# Side-chain swaps in a minibinder for zinc finger SWIM domain-containing protein 7

A surface that mixes greasy, aromatic and charged side chains poses a matching problem: a binder has to cover the nonpolar patches without leaving nearby charges buried and unpaired. The site on zinc finger SWIM domain-containing protein 7 (isoform X2, from Phaseoleae) is such a surface, and the binder is a helical protein of 67 residues. All complexes here are computer models, and all binding outcomes are predictions drawn from them rather than measurements.

Target sequence: MSASSVVAETIWKEIESTHTVNDDHLWSLHFLFGKNFEGATRIVDLRGVSKISAHPSGRFIFQVNPKEKTSIFVLLKTFALVIHSSMMLSTECKHQLAARLAASLGSYVEVKVSDEELAALLSKI

Starting binder: MSLTKRLDLAILKQDIRRIMNSGGGRDYRSLRIERREFRREYSDDEEFAEAIDAVFDEAEEEARRRQ

Co-folded model of the target and the binder:
Amino acid sequence: MSASSVVAETIWKEIESTHTVNDDHLWSLHFLFGKNFEGATRIVDLRGVSKISAHPSGRFIFQVNPKEKTSIFVLLKTFALVIHSSMMLSTECKHQLAARLAASLGSYVEVKVSDEELAALLSKI
Amino acid sequence: MSLTKRLDLAILKQDIRRIMNSGGGRDYRSLRIERREFRREYSDDEEFAEAIDAVFDEAEEEARRRQ
Repeated sequence: MSASSVVAETIWKEIESTHTVNDDHLWSLHFLFGKNFEGATRIVDLRGVSKISAHPSGRFIFQVNPKEKTSIFVLLKTFALVIHSSMMLSTECKHQLAARLAASLGSYVEVKVSDEELAALLSKI
Repeated sequence: MSLTKRLDLAILKQDIRRIMNSGGGRDYRSLRIERREFRREYSDDEEFAEAIDAVFDEAEEEARRRQ
């Protein structure tokens, strides 16, 4: 695990535990992720992250930019599980950062579906 | 205030710290030019404009103390 990954994880843990983000967090995440983080903040501001929650299982997935021609799906089983993912600094990171930021702040559109509907959605990926 | 505007403000604070740590009166003039351009871009958001003004006011006050 790189030093930048350890720093990022520490920042994410603080945001997730408080459900708030301060200016130092914003600057640090921007320093680490650059344009990807800038893009993630725009996605969250535009309500581009949806949490698709299924009942009765309680399973969920995040859908990013559902109005785009291609939707990006981000699976967050638990915050702890996502934290251990090998997310790297890349251009593809923008949508994962948006989902994580929205999830930690509660800044998402919630969509409730059945377990059967979620399974159908996932089969198309 | 939107996350994008908050991020811009956080970046602005760091840019100002860098300018102030480098010193010099020419950096102060550059700061006032940036102030006008930055505030014009977000003039439709009074809360954000006030936050920008507070950041620049603090920096300008510190610059005066160093003279």

The binder meets the target through its first helix. Each step makes swaps in the best design so far, initially the starting binder, and is compared with that design.

## Step 1: p.Leu3Arg + p.Gln14Thr

Binder Leu3 rests against target Thr41, Val44 and Leu105, with a backbone hydrogen bond to target Asp45. Binder Gln14 lies on target Trp27. Under these swaps, the interface is predicted to become much weaker, and they are dropped. No reliable complex emerges. A charged arginine probably suits leucine's nonpolar surroundings poorly, though the threonine may contribute.

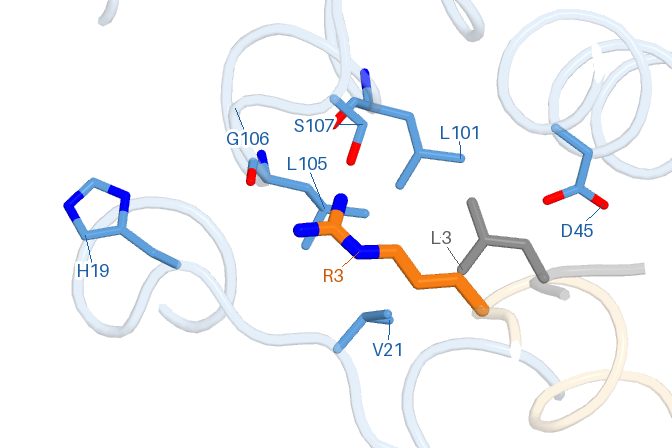
p.Leu3Arg overlaid on the earlier pose near target Val21, Asp45 and Leu105, with the old side chain gray, the new one orange and target residues blue. These views use one predicted model apiece and draw its polar contacts as dashes; the text counts only contacts that most of the models share.

## Step 2: p.Ile11Val + p.Asp45Ser

Binder Ile11 touches target His30, while the binder's own Asp45 is a loop residue with no lasting target contact. With this pair, the binder is expected to grip about the same, so the starting design stays. Valine still reaches His30 and serine gains no partner, suggesting that the methyl group lost at position 11 matters little.

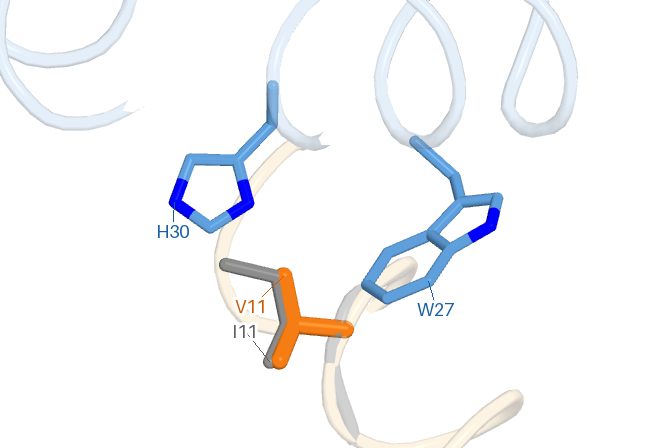
p.Ile11Val beside target Trp27 and His30.

## Step 3: p.Arg6Tyr + p.Leu7Ile + p.Ile11Leu + p.Lys13Gln

Binder Arg6 lies against target Val21 and Leu26, hydrogen-bonds to the Val21 backbone and, like binder Lys13, forms a salt bridge with target Asp23. Binder Leu7 nestles among target Leu26, His30, Phe37 and Glu38, and Ile11 meets His30. Carrying these swaps, the binder is severely impaired in predicted binding, and they are discarded. Its placement becomes uncertain. Stripping the positive partners from Asp23 is a plausible cause, as is reshaping position 7.

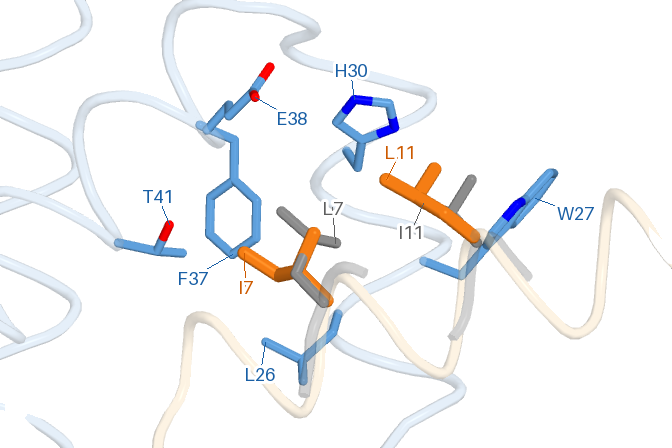
p.Leu7Ile + p.Ile11Leu overlaid on the earlier pose near target Leu26, Trp27, His30 and Phe37.

## Step 4: p.Arg6Ala + p.Ala10Tyr + p.Ile11Val + p.Gln14Glu

Binder Arg6 and Ala10 both meet target Asp23, while Ile11 and Gln14 cover target His30 and Trp27. Under this set, the modeled interface becomes far weaker, and the set is abandoned. The model cannot settle on a pose. Alanine cannot make arginine's polar bonds, and tyrosine may crowd a spot that held only a methyl group.

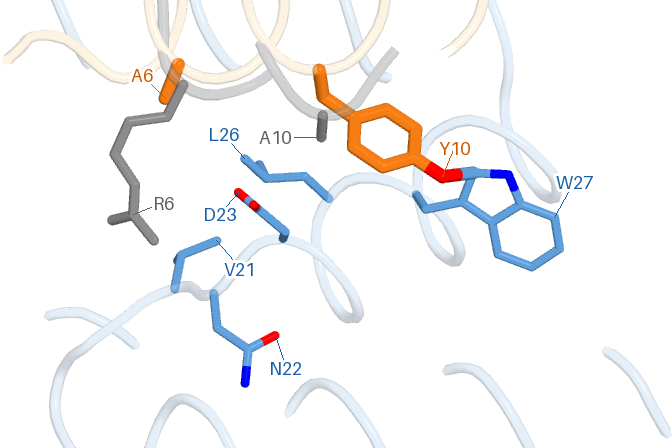
p.Arg6Ala + p.Ala10Tyr near target Val21, Asp23, Leu26 and Trp27.

## Step 5: p.Leu3Ile + p.Arg6Ile + p.Leu7Phe

Binder Leu3, Arg6 and Leu7 together span the target from Val44 through Phe37 to Val21. With these replacements, the binder is predicted to grip much worse, and none is kept. There is no dependable complex to inspect. All the new residues are hydrophobic, so greasiness alone seems unable to replace the original shapes and polar bonds.

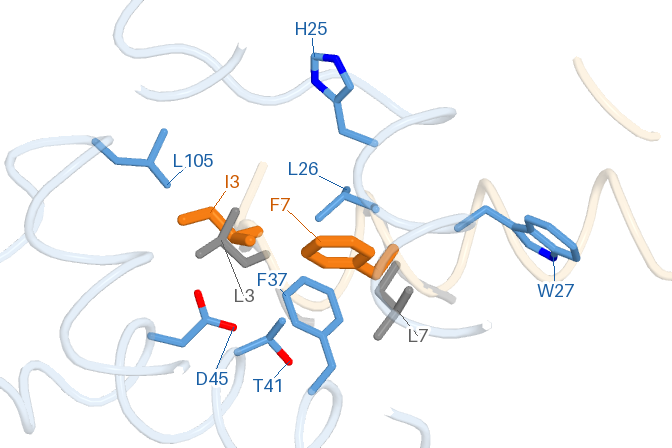
p.Leu7Phe + p.Leu3Ile overlaid on the earlier pose near target Leu26, Phe37, Thr41 and Leu105.

## Step 6: p.Ser2Asn + p.Leu3Arg + p.Ile11Thr

Binder Ser2 only grazes target Asp45, Leu3 leans on target Val44 and its neighbors, and Ile11 touches target His30. Carrying these swaps, the binder falls far behind in computed binding and is set aside. Its position is unresolved. Arg3 is shared with step 1, making it a suspect, although threonine also makes position 11 more polar.

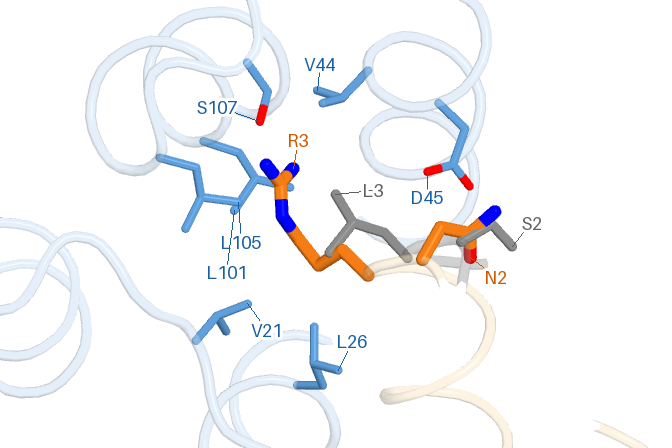
p.Leu3Arg + p.Ser2Asn overlaid on the earlier pose near target Val44, Asp45, Leu101 and Leu105.

## Step 7: p.Arg6Tyr + p.Leu7Asp

Binder Arg6 pairs with target Asp23, and Leu7 covers target Leu26 and Phe37. Under this pair, the interface is expected to become much weaker, so the starting design remains. No trustworthy pose is found. Aspartate would put a negative charge against nonpolar groups and near target Glu38, while tyrosine cannot form the salt bridge.

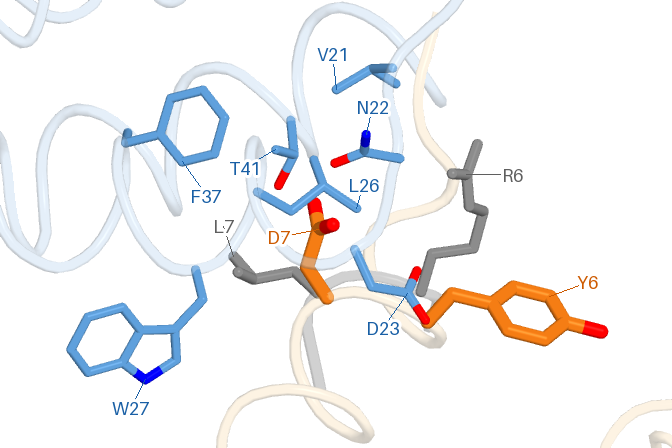
p.Leu7Asp + p.Arg6Tyr overlaid on the earlier pose near target Asp23, Leu26 and Phe37.

## Step 8: p.Arg6Asp + p.Leu7Phe + p.Lys13Arg

Binder Arg6 and Lys13 both pair with target Asp23, and Leu7 sits against target Phe37. With these swaps, the predicted grip is far worse, and they are dropped. The binder has no well-defined placement. Arg13 preserves a positive charge, but Asp6 probably repels Asp23, and phenylalanine may be too bulky at position 7.

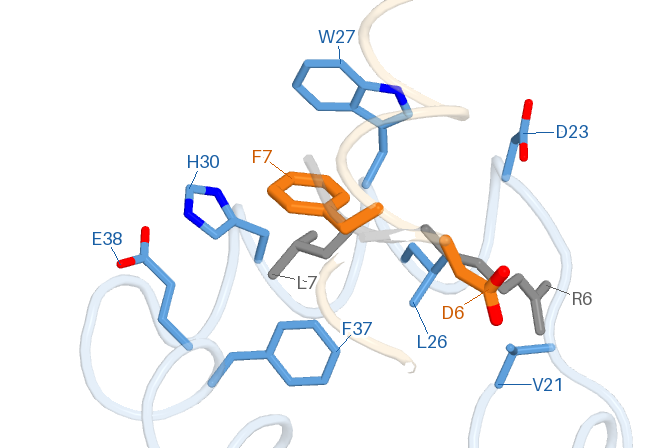
p.Leu7Phe + p.Arg6Asp near target Asp23, Leu26, His30 and Phe37.

## Step 9: p.Ser2Thr + p.Leu3Ile + p.Lys13Tyr

Binder Ser2 brushes target Asp45, Leu3 contacts target Thr41, Val44 and Leu105, and Lys13 pairs with target Asp23. Carrying this set, the binder is impaired in predicted binding, and it is not kept. Thr2 now rests on Asp45, and binder Thr4 gains a hydrogen bond to the backbone of target Arg42. However, Ile3 touches Thr41 and Asp45 while missing Val44 and Leu105, and Tyr13 has no steady partner. The lost packing and salt bridge probably outweigh the gains.

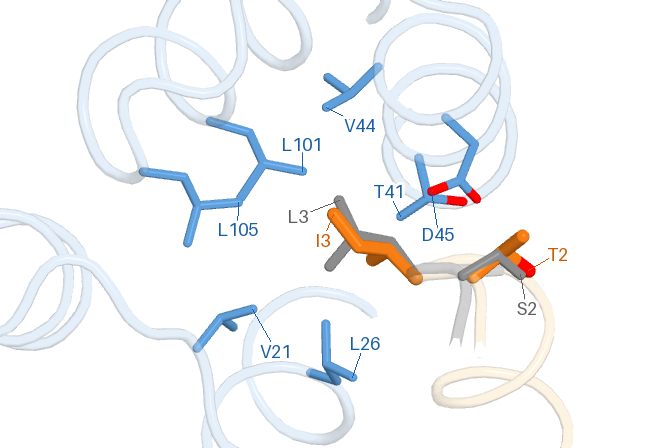
p.Leu3Ile + p.Ser2Thr near target Thr41, Val44, Asp45 and Leu105.

## Step 10: p.Ser2Thr + p.Asp8Pro + p.Ile11Leu

Binder Ser2 skims target Asp45, Asp8 has no regular target contact, and Ile11 touches target His30. Under these swaps, the interface is predicted to become stronger, and this becomes the best design so far.

Leu11 reaches target Trp27 as well as His30, Thr2 settles against Asp45, and Pro8 stays out of contact. Binder Thr4 gains packing against target Thr41, Arg42 and Asp45, while Leu3 loses target Leu105. Leucine branches farther from the backbone than isoleucine, which may help it span both rings, but no swap is tested alone.

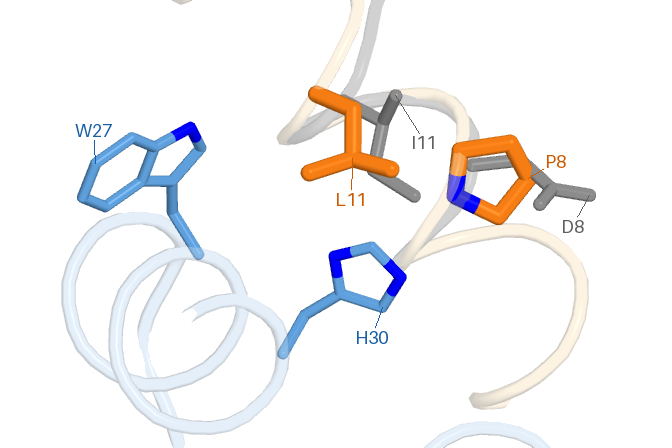
p.Ile11Leu + p.Asp8Pro with target Trp27 and His30.

## Step 11: p.Thr2Asp + p.Thr4Lys + p.Gln14Val

Binder Thr2 touches target Asp45. Thr4 hydrogen-bonds to that aspartate through both side chain and backbone, and also touches target Thr41 and Arg42. Gln14 lies on target Trp27. With these swaps, the binder is expected to grip worse, so the step 10 design stays. Val14 still meets Trp27, but Asp2 brings a like charge close to Asp45, and Lys4 keeps only the backbone bond. Repulsion and the loss of threonine's close fit are likely causes.

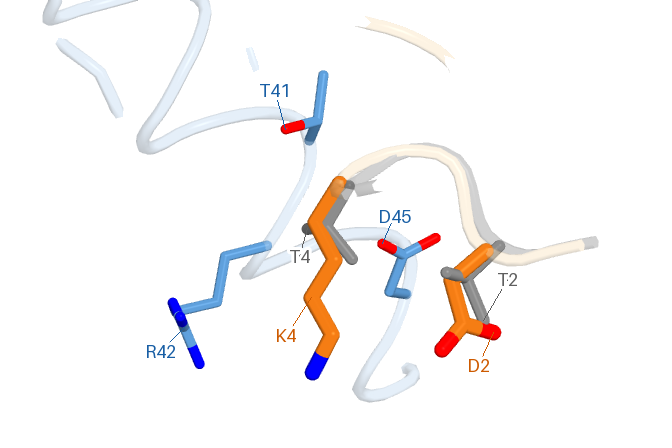
p.Thr4Lys + p.Thr2Asp near target Thr41, Arg42 and Asp45.

## Step 12: p.Leu7Ile + p.Leu11Arg

Binder Leu7 contacts target Leu26, His30, Phe37 and Glu38, and Leu11 spans target Trp27 and His30. Carrying this pair, the binder is badly impaired in modeled binding, and the pair is discarded. Ile7 gains target Thr41 but loses Leu26 and Glu38, while Arg11 keeps only Trp27. Binder Thr4 loses its packing on target Asp45. A new hydrogen bond from binder Gln14 to target Asp24 apparently cannot offset the poorer fit.

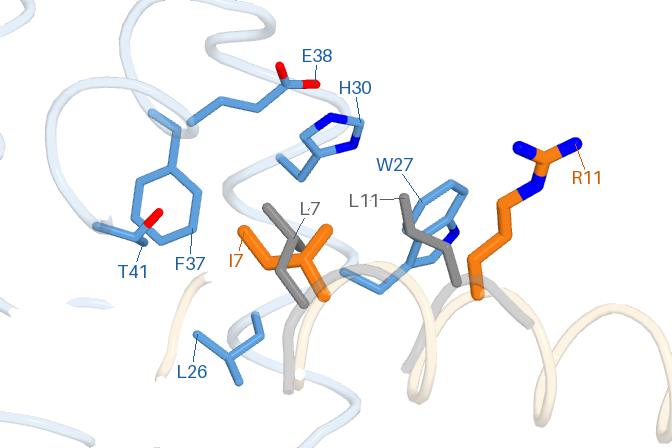
p.Leu7Ile + p.Leu11Arg near target Leu26, Trp27, His30 and Phe37.

## Step 13: p.Leu3Phe + p.Leu7Phe + p.Gln14Glu

Binder Leu3 here touches target Thr41, Val44 and Leu101, Leu7 sits between target Leu26 and Phe37, and Gln14 meets target Trp27. Under these swaps, the computed interface becomes much weaker, and none is retained. No convincing complex forms. The rigid rings may overfill spaces that suit leucine, though the added charge could also matter.

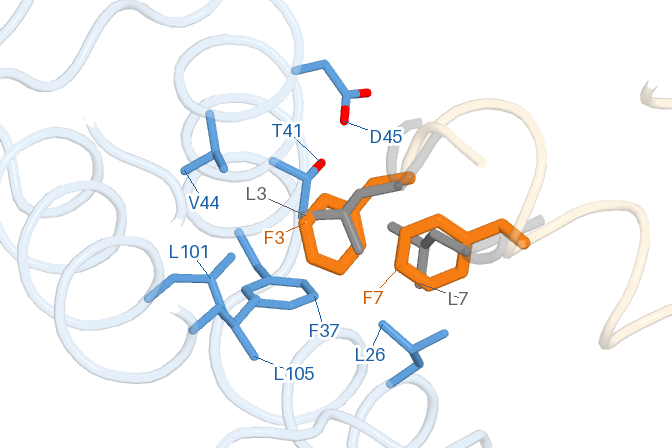
p.Leu3Phe + p.Leu7Phe near target Leu26, Phe37, Val44 and Leu101.

## Step 14: p.Glu34Arg + p.Ala54Glu

Binder Glu34, in the second helix, and Ala54, in the third, make no sustained contact with the target. With this pair, the binder is predicted to grip better, and both swaps are carried forward. Neither new residue engages the target, so contacts do not explain the gain. An effect on the binder's own fold is possible.

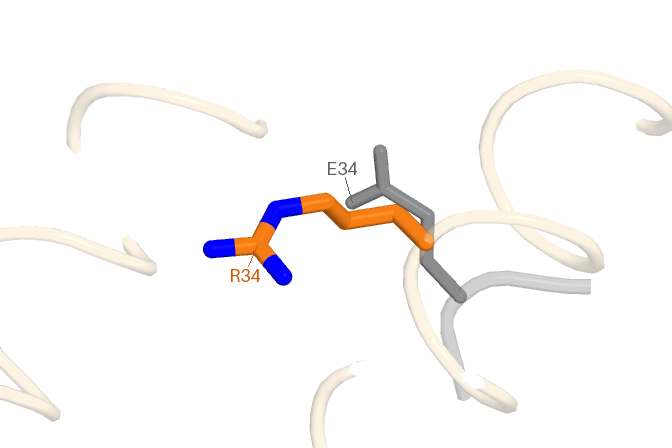
p.Glu34Arg, with no target residue near enough to draw.

## Step 15: p.Thr4Arg + p.Leu7Gln

Binder Thr4 fits against target Thr41, Arg42 and Asp45, and Leu7 against target Leu26, His30, Phe37 and Glu38. Carrying these swaps, the binder is greatly impaired in predicted binding, so the step 14 design stays. Arg4 retains only the Arg42 contact and the backbone bond to Asp45, while Gln7 loses Leu26 and Glu38. Both long polar side chains seem to fit less snugly than those they replace.

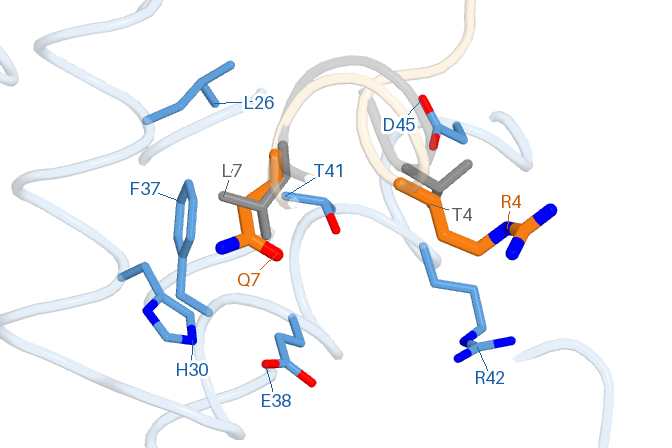
p.Leu7Gln + p.Thr4Arg near target Leu26, Phe37, Arg42 and Asp45.

## Step 16: p.Leu3Asp + p.Arg6Ile + p.Ala10Tyr

Binder Leu3 touches target Thr41 and Val44, Arg6 bonds to the backbone of target Val21, and Ala10 sits against target Asp23 and Leu26. Under this set, the interface is expected to become far weaker, and the set is dropped.

The binder adopts a different pose. Asp3 moves to target Thr20, and Ile6 touches target Val21, Asn22 and Leu26 without the hydrogen bond. Tyr10 reaches target Leu26, His30, Phe37 and Thr41, hydrogen-bonding to His30. It thus takes over much of the patch Leu7 used, suggesting that its new contacts come at the cost of the original arrangement.

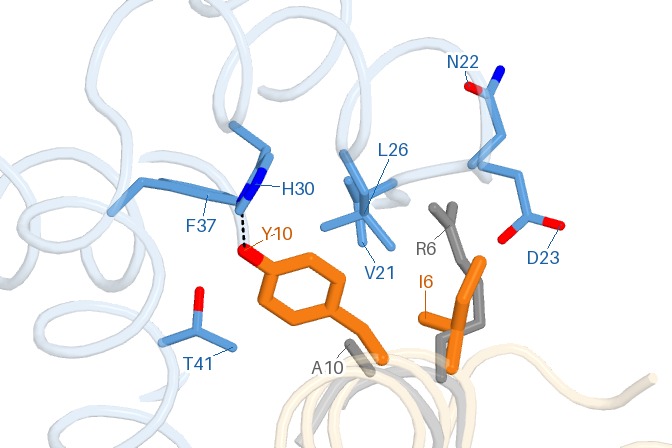
p.Ala10Tyr + p.Arg6Ile near target Val21, Leu26, His30 and Phe37, with the old binder overlaid on the new pose.

## Step 17: p.Gln14His + p.Ile33Glu + p.Glu37Lys + p.Phe48Met

Binder Gln14 lies on target Trp27, while binder Ile33, Glu37 and Phe48 have no steady target partners. With these swaps, the modeled grip is better, and all are kept. His14 both rests against Trp27 and hydrogen-bonds to it, and the others remain out of contact. A polar ring plausibly suits the tryptophan, but the distant swaps may share the credit.

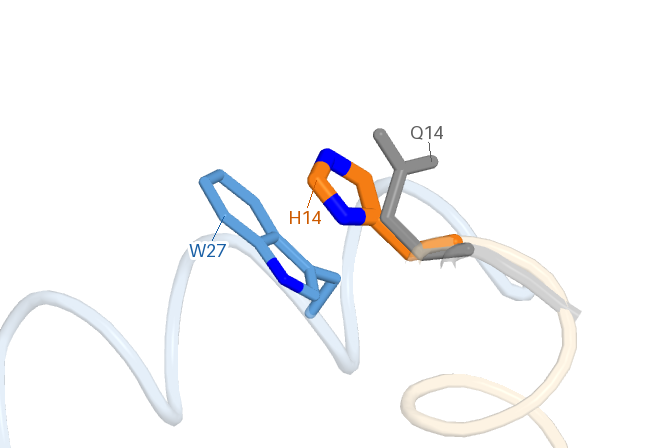
p.Gln14His beside target Trp27.

## Step 18: p.Leu12Ile + p.Asp27Thr + p.Tyr28Phe

Binder Leu12, in the first helix, and binder Asp27 and Tyr28, in the second, make no lasting target contact. Carrying these swaps, the binder is improved in predicted binding, and they are retained. The new residues also stay clear of the target, so contacts leave the gain unexplained. Binder His14 still touches target Trp27 but loses its hydrogen bond, which therefore appears dispensable.

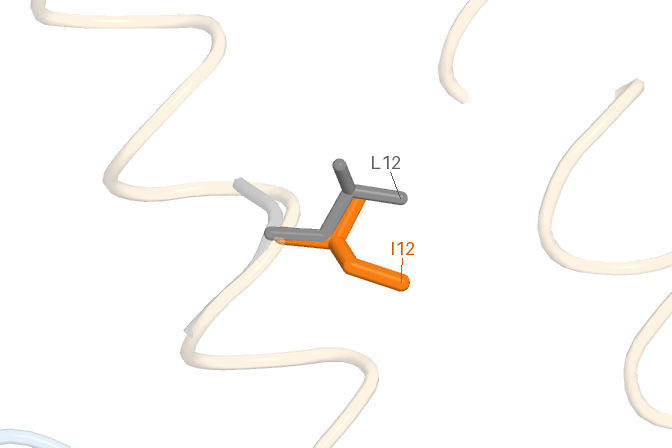
p.Leu12Ile, with no target residue near enough to draw.

## The resulting design

The best design overall combines the swaps of steps 10, 14, 17 and 18. It is predicted to bind far better than the starting binder, and its interface is modeled with confidence.

Final binder: MTLTKRLPLALIKHDIRRIMNSGGGRTFRSLRERRRKFRREYSDDEEMAEAIDEVFDEAEEEARRRQ

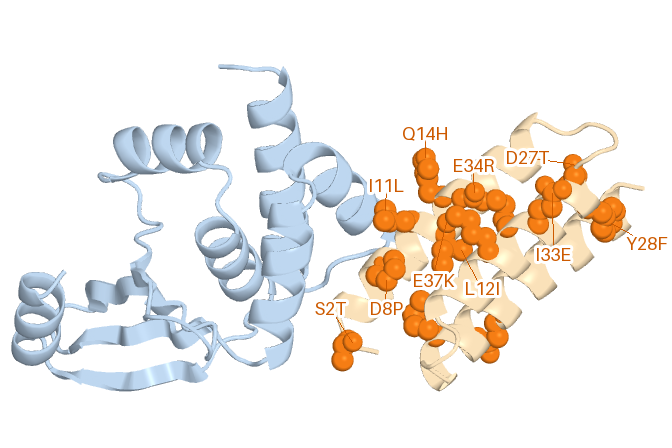
The whole final complex, with the target pale blue, the binder pale orange and side chains that differ from the start as orange spheres.

## What this target wants from a binder

The predictions favor a helix with leucine at binder positions 3, 7 and 11. Leu3 covers target Thr41 and Val44, Leu7 fits among target Leu26, His30, Phe37 and Glu38, and Leu11 spans target Trp27 and His30. Every variant replacing Leu3 or Leu7 fares worse, even with isoleucine or phenylalanine, though always alongside other swaps. Position 11 also tolerates isoleucine and valine.

Around this core, the models favor threonine at binder positions 2 and 4 against target Asp45, a small alanine at 10, and histidine at 14 against target Trp27. Positive side chains suit the acidic edge: binder Arg6 and Lys13 pair with target Asp23, and binder Arg17 with target Asp24. Arg6 also bonds to the backbone of target Val21.

The predictions argue against charge or polarity at the leucine positions, bulky rings at 3, 7 and 10, long side chains at 4, losing Arg6, and acidic residues facing target Asp23 or Asp45. Swaps away from the interface can also improve predicted binding, for reasons the contacts do not reveal.